Scientist: The target is an outer membrane protein beta-barrel domain-containing protein from Campylobacterota.

Target sequence: MKKRLLSTTAILLLASATLSAEDTQVRVGMTSISGTMNLEDASGYTTPDYDMSGSGFEVSIVGGVDKNEGFDFRPVLTLQSNKTTYNSTVDASDIMLLGEFEFAYNINEYISPFVGFYGGVGSTNIPDWDESGCVTADLGLLVGISGAISEDFGYYGKYTVGSKIYNIADDTIGVRTNPSTIKVGISYTF

Starting nanobody sequence: QVQLVESGGGVVQTGDSLMLSCTVSGHISRASTLGWFRQTPRKQREFVAAILVIVNDPIYGNSVKGRFTVSRDNAKNMVYLRMNSLKPEDTAVYFCAVDDRPGKYDDNEEAYDYWGQGTQVTVSS

This is the structural model for those sequences.
Amino acid sequence: MKKRLLSTTAILLLASATLSAEDTQVRVGMTSISGTMNLEDASGYTTPDYDMSGSGFEVSIVGGVDKNEGFDFRPVLTLQSNKTTYNSTVDASDIMLLGEFEFAYNINEYISPFVGFYGGVGSTNIPDWDESGCVTADLGLLVGISGAISEDFGYYGKYTVGSKIYNIADDTIGVRTNPSTIKVGISYTF
Amino acid sequence: QVQLVESGGGVVQTGDSLMLSCTVSGHISRASTLGWFRQTPRKQREFVAAILVIVNDPIYGNSVKGRFTVSRDNAKNMVYLRMNSLKPEDTAVYFCAVDDRPGKYDDNEEAYDYWGQGTQVTVSS
Repeated sequence: MKKRLLSTTAILLLASATLSAEDTQVRVGMTSISGTMNLEDASGYTTPDYDMSGSGFEVSIVGGVDKNEGFDFRPVLTLQSNKTTYNSTVDASDIMLLGEFEFAYNINEYISPFVGFYGGVGSTNIPDWDESGCVTADLGLLVGISGAISEDFGYYGKYTVGSKIYNIADDTIGVRTNPSTIKVGISYTF
Repeated sequence: QVQLVESGGGVVQTGDSLMLSCTVSGHISRASTLGWFRQTPRKQREFVAAILVIVNDPIYGNSVKGRFTVSRDNAKNMVYLRMNSLKPEDTAVYFCAVDDRPGKYDDNEEAYDYWGQGTQVTVSS
């Protein structure tokens, strides 16, 4: 109960923080993914790393946005949809709900570098393996830059490195990917 | 229970191409490895090629690398060995085998649990 309550509480706190912020920003962006994938069996044997690549899109709600010079702490809630290919032969797709935290410094209203971290859960489908609805977890670090283009519109660029895991074959085989993701997009601040 | 049946063997000339098929009956793990071995009367079985089913990832023995290609057709539950630029030293009985350990490559015949009866390939000089 306490482990599940803590996970649920963390998601609810992130959602609450983003919804209660005075300045709210919406982002829409595209993702470009590269990295590796391997498999692990119950005995602990792992395959070699296979190349992984992919792309997708995301939508985010960002709270605590402050255009004034100085430190700016931004909770982020992201819904992300990706398509990836393992070893140039196996297609997978996922939908992820990510909680993120950006620790930014506003140099001016046009340039705000940031660092942070993210975590989340979602679902992965791999039709070639006849696997669907595989519960997926993702956890990682982020760096990026954001800023205004005009009064209400802005941009963001983000680079993430993560560890993403799910199980297949009735939870007998683990799938681990190590995605490096470039995200770029447009923002609108209310 | 897993059963393997090889086909496509025959007599060909040096430089010819030939494609062997292996039909897999029964259920194997998606993480299984399908392998090809060959045997001459005077030698132990030699590893030819293998493919990890789940990611369609092949490996090859040094004597056949660049000339042979292993592939599979999941819809028909078959694995193929396409042999190009055949030489007299490729003359052997070719066996299909399954290593049902998840996600592991092995060029050692002792790692494979299920074997076919073999198909003869003879390359004339």

Colleague: All structures and outcomes here are computed, and none has been checked by experiment.

Scientist: Numbering sequentially along each chain, the first mutant is the binder's Ile54Leu/Pro102Ser/Gly103Leu, in CDR2 and CDR3. What do the original residues touch?

Colleague: That is unknown, since the starting nanobody has no reliable placement. The edits are predicted to stabilize the complex, and this becomes the baseline. Leu54 rests against the target's Leu39, Trp129 and Ile168, with a backbone hydrogen bond to Trp129. Leu103 lies against the target's Leu39, Glu40, Asp41, Tyr45, Thr47 and Ile173, while Ser102 has no lasting partner. The leucines plausibly supply nonpolar anchors, though no edit is isolated.

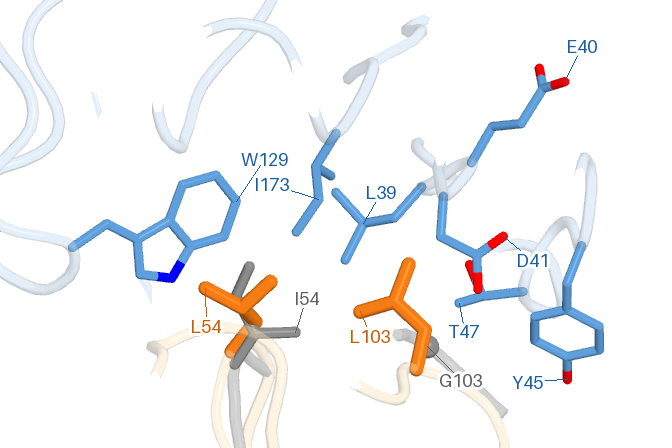
Ile54Leu and Gly103Leu near target Leu39, Tyr45, Trp129 and Ile173, with old side chains gray, new ones orange and target residues blue. Throughout, dashed lines are the polar contacts of just the one model drawn; the text counts only contacts that most of the models share.

Scientist: What about Leu103Glu, replacing the binder leucine that spans target Leu39 to Ile173?

Colleague: That is a predicted loss, and the binder's placement becomes uncertain. Glutamate would probably bring a negative charge up against nonpolar side chains and the target's own acidic Glu40 and Asp41.

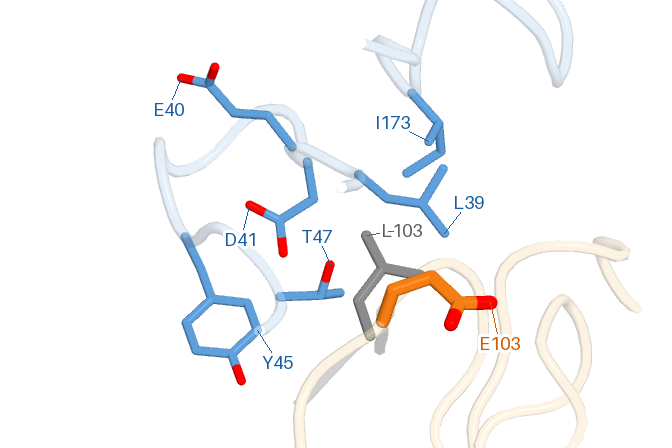
Leu103Glu with target Leu39, Glu40, Asp41, Tyr45, Thr47 and Ile173.

Scientist: And Val55Phe/Lys104Leu? The binder's Val55 touches target Tyr50 and hydrogen-bonds through its backbone to Asn87 and Thr89, while its Lys104 leans on target Tyr45.

Colleague: The pair is predicted to destabilize the complex. Phe55 reaches the target's Met37, Tyr50, Tyr86, Asn87, Val90 and Trp129, but the backbone bonds disappear. Leu104 only grazes target Asp41, and Leu54 loses target Leu39 and Ile168. The ring may push CDR2 out of position, though either edit could be responsible.

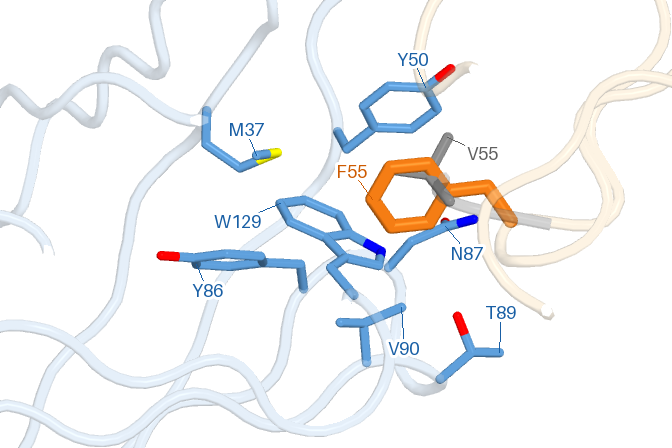
Val55Phe with target Met37, Tyr50, Tyr86, Asn87, Thr89, Val90 and Trp129.

Scientist: How does Leu52Ile/Val55Asp fare? In CDR2, Leu52 just brushes target Thr47 and Tyr50, and Val55 has its Tyr50 contact and backbone bonds.

Colleague: It gives a large predicted loss, with no dependable docking. I suspect the aspartate, whose charge would be costly to bury near the target's Met37, Val90 and Trp129, but the isoleucine may contribute.

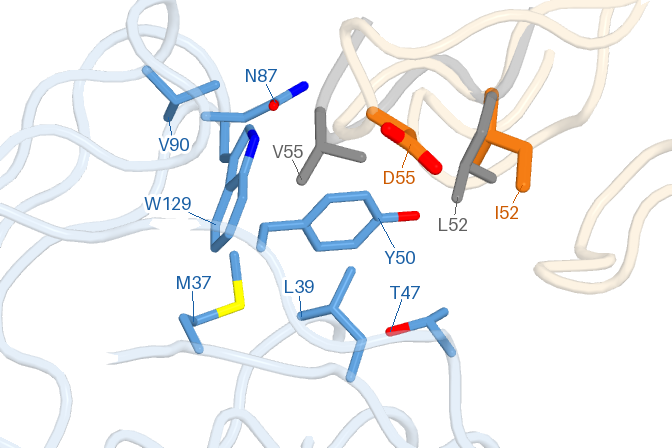
Leu52Ile/Val55Asp overlaid on the baseline's pose, with target Met37, Thr47, Tyr50, Val90 and Trp129.

Scientist: Take Leu52Tyr/Lys104Gln, changing the binder's light touch on target Thr47 and Tyr50 and its contact with target Tyr45.

Colleague: The result is a predicted loss. Tyr52 settles against target Thr47 and Gln104 keeps Tyr45, but the binder's Val55 loses its backbone bond to target Thr89. A bulkier residue 52 might shift the loop, or the lysine's charge might be missed near the acidic target residues.

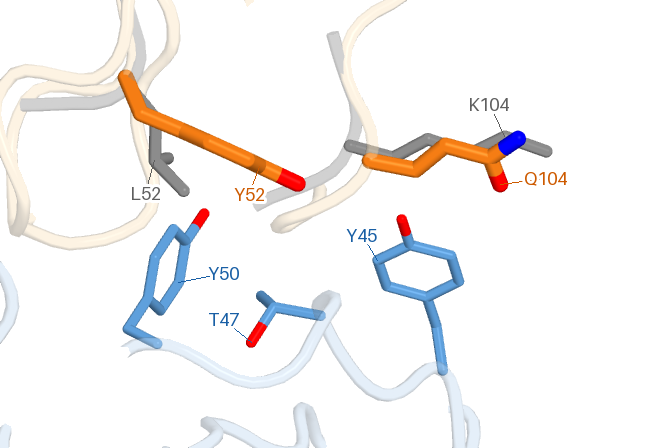
Leu52Tyr/Lys104Gln with target Tyr45, Thr47 and Tyr50.

Scientist: What happens with Ala31Pro/Leu54Gly/Val55Tyr? Ala31 in CDR1 touches target Ile173, Leu54 covers target Leu39, Trp129 and Ile168, and Val55 meets target Tyr50.

Colleague: Together they are predicted to destabilize the complex, and no clear binding mode emerges. Proline restricts the backbone, glycine removes a nonpolar side chain, and tyrosine adds bulk. Any of these could be the cause.

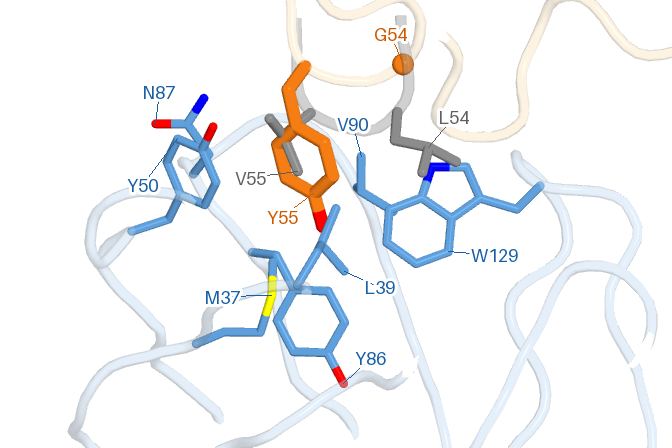
Leu54Gly and Val55Tyr with target Met37, Leu39, Tyr50, Tyr86, Asn87, Val90 and Trp129.

Scientist: Suppose the binder has only Val55Gly, removing the side chain beside target Tyr50 at the position that bonds to Asn87 and Thr89.

Colleague: The predicted loss is large, and the nanobody no longer finds a definite position. Glycine can still make backbone hydrogen bonds, so the side chain itself seems to matter. Branched valine probably both fills space and holds the backbone in a shape suited to those bonds.

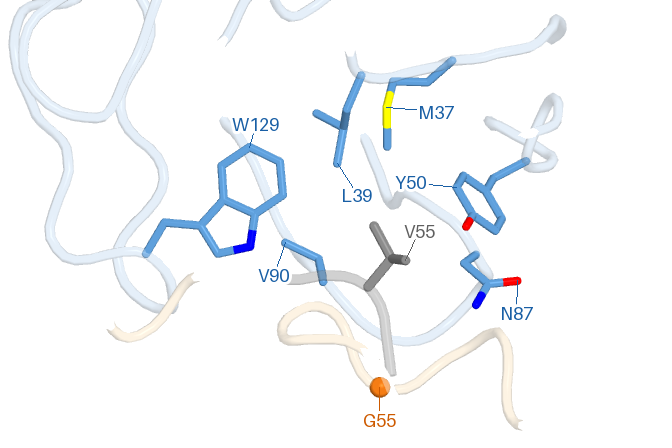
Val55Gly overlaid on the baseline's pose, with target Met37, Leu39, Tyr50, Asn87, Val90 and Trp129.

Scientist: Next is Ala31Thr/Leu52Lys. The binder's Ala31 sits against target Ile173, and its Leu52 skims target Thr47 and Tyr50.

Colleague: The prediction is essentially unchanged, so the baseline stays. Both new residues keep those contacts. The binder's Leu103 gains a backbone bond to target Asp41, while Val55 loses its bond to target Thr89. Position 52 seems peripheral enough to accept a charge.

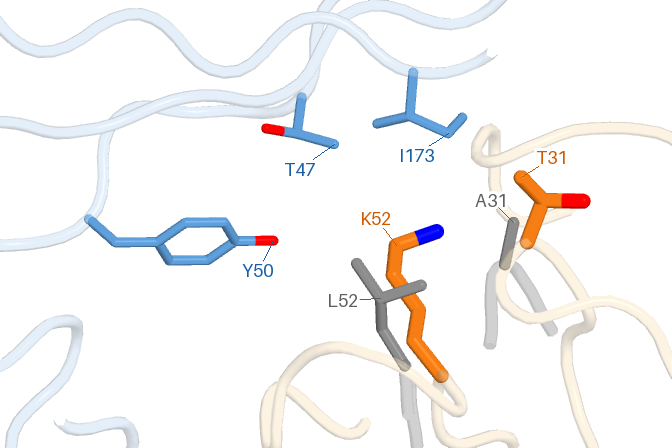
Ala31Thr/Leu52Lys with target Thr47, Tyr50 and Ile173.

Scientist: What of Val55His/Lys104Asp, at the binder positions touching target Tyr50 and Tyr45, respectively?

Colleague: This mutant is predicted to destabilize the complex greatly, leaving its arrangement unresolved. Histidine puts a polar ring where compact valine fits, and aspartate reverses a charge near the target's acidic residues. Both could hurt.

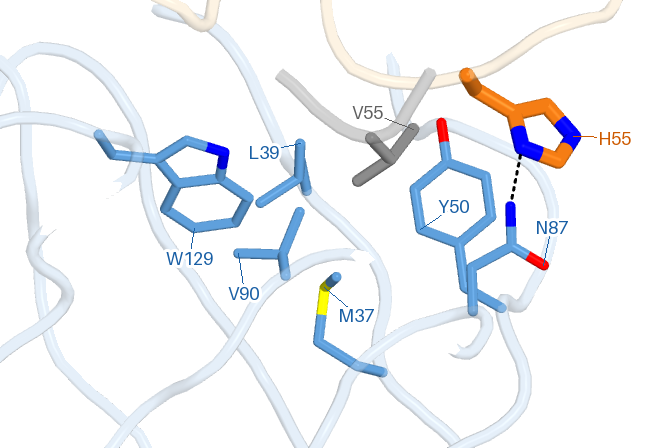
Val55His with target Met37, Leu39, Tyr50, Asn87, Val90 and Trp129.

Scientist: Does Leu103Arg suit the site? The binder's leucine contacts target Glu40 and Asp41 as well as Leu39, Tyr45, Thr47 and Ile173.

Colleague: It comes out as a predicted loss, without a trustworthy placement. With glutamate also losing here, the site appears to favor a nonpolar side chain over either charge, despite the neighboring acids.

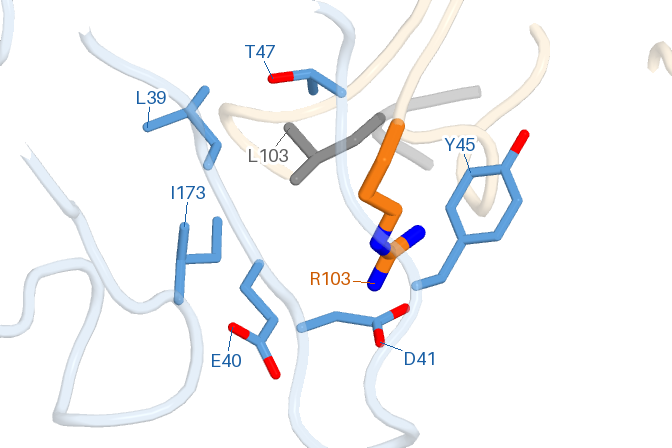
Leu103Arg with target Leu39, Glu40, Asp41, Tyr45, Thr47 and Ile173.

Scientist: Consider Leu54Gly/Val55Ile/Leu103Tyr. That changes the binder's contacts at target Trp129 and Tyr50, and its broad patch from Leu39 to Ile173.

Colleague: A predicted loss follows. Gly54 keeps only the backbone bond to target Trp129, and Tyr103 touches only target Leu39 and Thr47. Ile55 preserves valine's contacts and also rests on target Asn87, while the binder's Arg30 gains a bond to the backbone of target Asp128. Reduced packing at 54 and 103 is the likelier explanation.

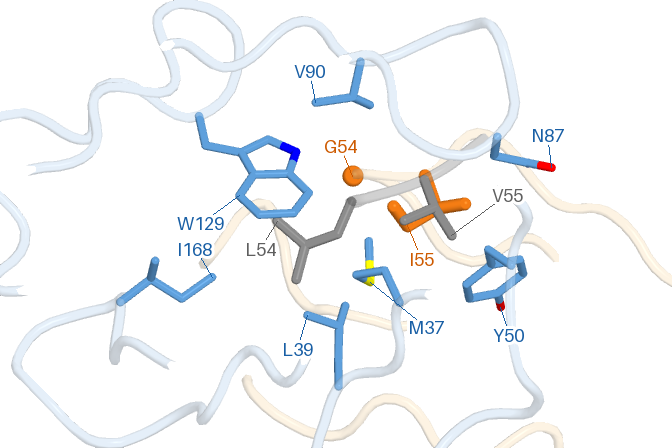
Leu54Gly and Val55Ile with target Met37, Leu39, Tyr50, Asn87, Val90, Trp129 and Ile168.

Scientist: And Val55Pro/Leu103Met? The binder's valine bonds to target Asn87 and Thr89, and its leucine lies across target Leu39, Tyr45 and Ile173.

Colleague: They bring a large predicted loss, and the docking is unreliable. Proline has no backbone amide hydrogen to donate and may distort the loop. Methionine is a milder change, but its effect cannot be separated.

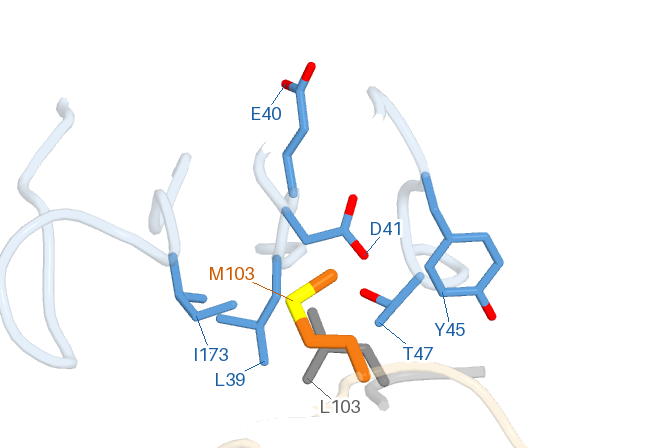
Leu103Met with target Leu39, Glu40, Asp41, Tyr45, Thr47 and Ile173.

Scientist: How about Ser29Arg/Val53Pro, in CDR1 and CDR2? Neither original residue holds a persistent contact with the target.

Colleague: This is a predicted gain, and both edits enter the baseline. Neither new residue makes a lasting contact either. Elsewhere, the binder's Leu103 gains a backbone bond to target Asp41, and Leu54 loses target Ile168. Proline may stiffen CDR2, or arginine may complement the target's negative charge, but the contacts do not settle it.

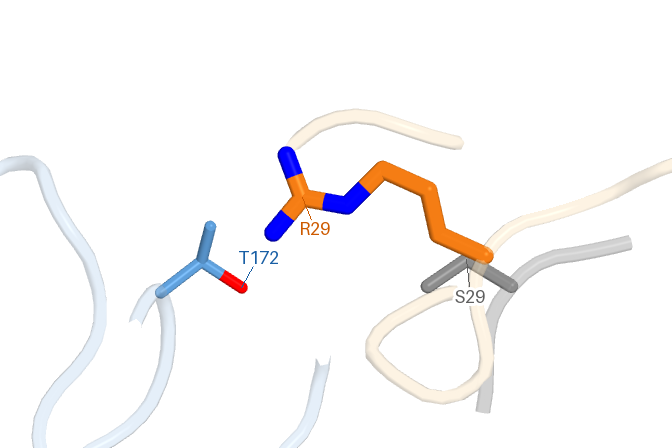
Ser29Arg with target Thr172.

Scientist: From there, what does Arg29Leu/Leu52Gly/Lys104Ser do? The binder's Arg29 has no regular partner, Leu52 grazes target Thr47 and Tyr50, and Lys104 rests on target Tyr45.

Colleague: It is predicted to destabilize the complex severely, with no settled pose. Two positive charges go, serine may be too short to reach Tyr45, and glycine could loosen CDR2. Their shares are unknown.

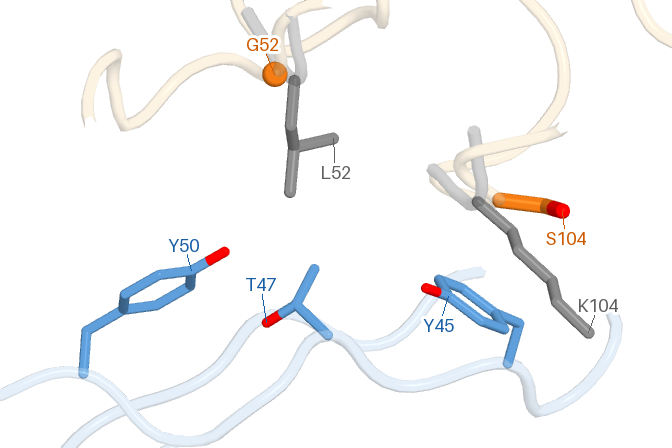
Leu52Gly and Lys104Ser with target Tyr45, Thr47 and Tyr50.

Scientist: What about Leu54Phe alone? The binder's leucine now touches target Leu39 and Trp129, with a backbone bond to the latter.

Colleague: That edit is a predicted loss. Phe54 keeps those interactions and adds target Ile168 and Ile173, but the binder's Arg30 stops resting against target Trp129. The ring may crowd its neighbors, although the contacts give no clear explanation.

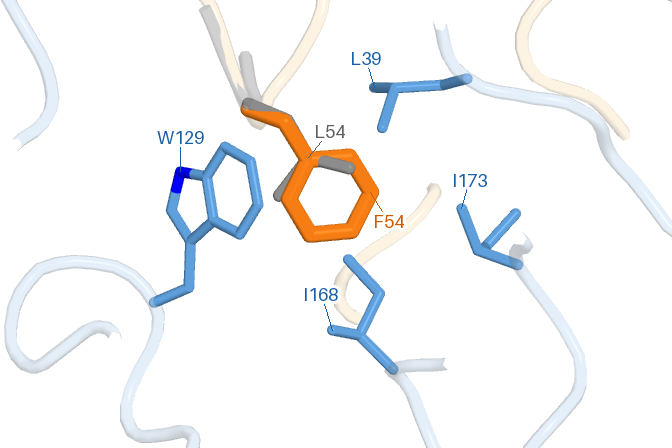
Leu54Phe with target Leu39, Trp129, Ile168 and Ile173.

Scientist: Then Asp106Lys, at a CDR3 position with no consistent target contact?

Colleague: It is predicted to stabilize the complex and joins the baseline. Lys106 also stays off the target. The binder's framework Arg72 gains a salt bridge to target Asp128, while Arg30 loses its packing and hydrogen bond with target Trp129. Reversing the charge may improve longer-range attraction to this acidic surface.

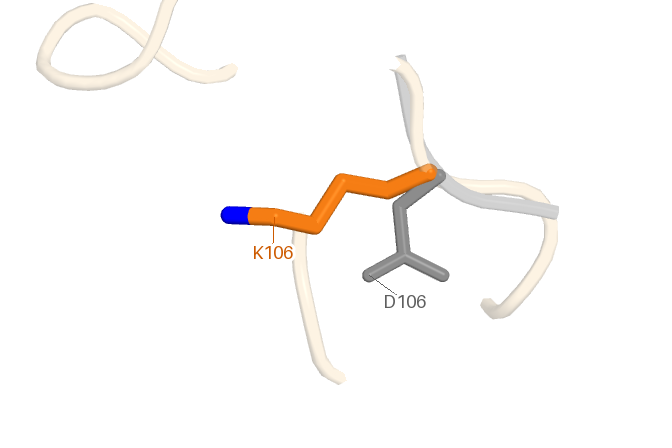
Asp106Lys, with no target residue close enough to be drawn.

Scientist: And Asp57Val? This CDR2 aspartate both rests against and hydrogen-bonds to target Tyr50.

Colleague: Here the predicted loss is large. Val57 still touches Tyr50 but cannot make that bond. The binder's Asn56 loses target Thr89, and its Arg72 and Asn74 lose their salt bridge and hydrogen bond to target Asp128, though Arg30 regains target Trp129. The aspartate's bond probably helps align the whole region, which would outweigh any benefit of removing a negative charge.

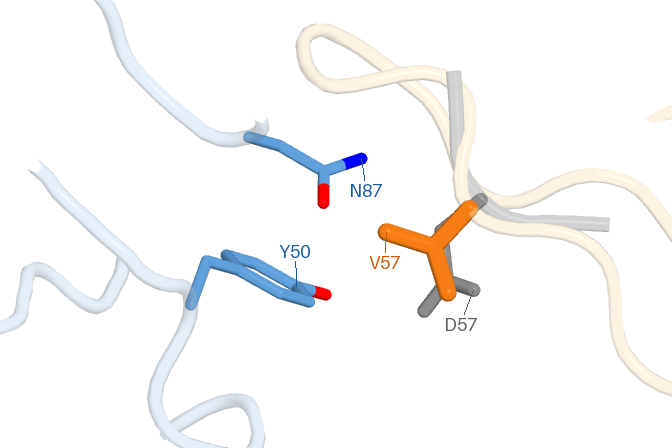
Asp57Val with target Tyr50 and Asn87.

Scientist: What does Tyr105Lys do? That CDR3 tyrosine has no stable partner on the target.

Colleague: It yields a predicted gain and is carried forward. Lys105 makes no lasting contact, but the binder's Arg72 adds a hydrogen bond to target Thr89. As at 106, added positive charge may help indirectly; local contacts do not explain the result.

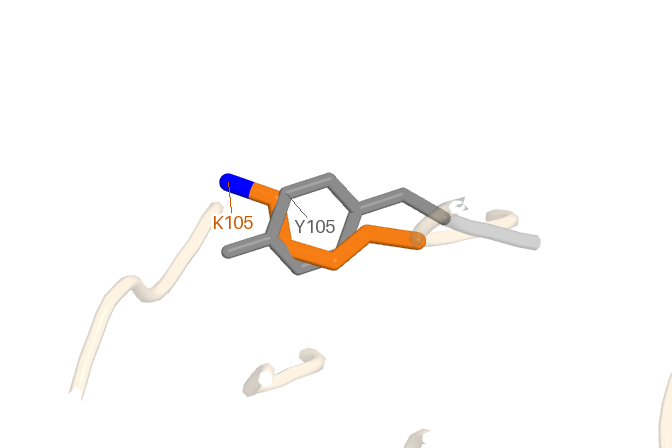
Tyr105Lys, with no target residue close enough to be drawn.

Scientist: Which design is best overall?

Colleague: That last baseline, carrying Ser29Arg/Val53Pro/Ile54Leu/Pro102Ser/Gly103Leu/Tyr105Lys/Asp106Lys. It is a large predicted gain over the start, with a confidently modelled interface.

Final nanobody sequence: QVQLVESGGGVVQTGDSLMLSCTVSGHIRRASTLGWFRQTPRKQREFVAAILPLVNDPIYGNSVKGRFTVSRDNAKNMVYLRMNSLKPEDTAVYFCAVDDRSLKKKDNEEAYDYWGQGTQVTVSS

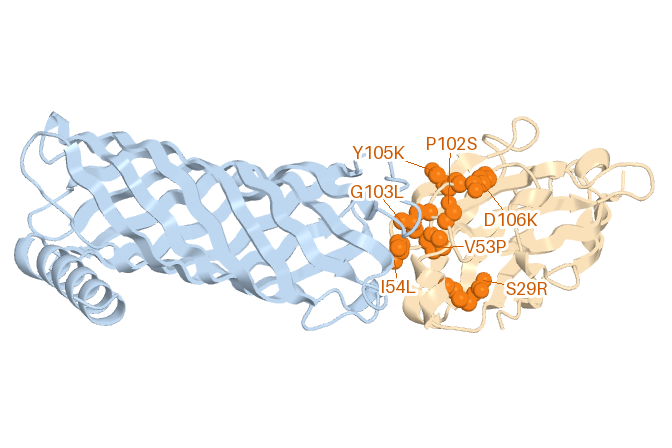
The whole final complex, with the target pale blue, the binder pale orange and side chains differing from the start as orange spheres.

Scientist: So what does this target want from a binder?

Colleague: The predictions favor medium-sized nonpolar side chains at three binder positions: Leu54 against target Leu39 and Trp129, Val55 against target Tyr50 with its backbone bonded to Asn87, and Leu103 across target Leu39, Tyr45 and Ile173. Small Ala31 meets target Ile173, and long Lys104 lies on target Tyr45.

Polar contacts complete the modelled interface. The binder's Asp57 hydrogen-bonds to target Tyr50, Asn56 rests on target Thr89, and framework Arg72 and Asn74 hold target Asp128, with Arg72 also reaching Thr89. Lysines at binder positions 105 and 106, just outside the interface, are favored too.

The predictions argue against either charge at binder position 103, glycine at 55, phenylalanine at 54 and losing the hydrogen bond at 57. Rings or an acid at 55, and replacing Lys104, also look unfavorable, though those edits appear only in combinations.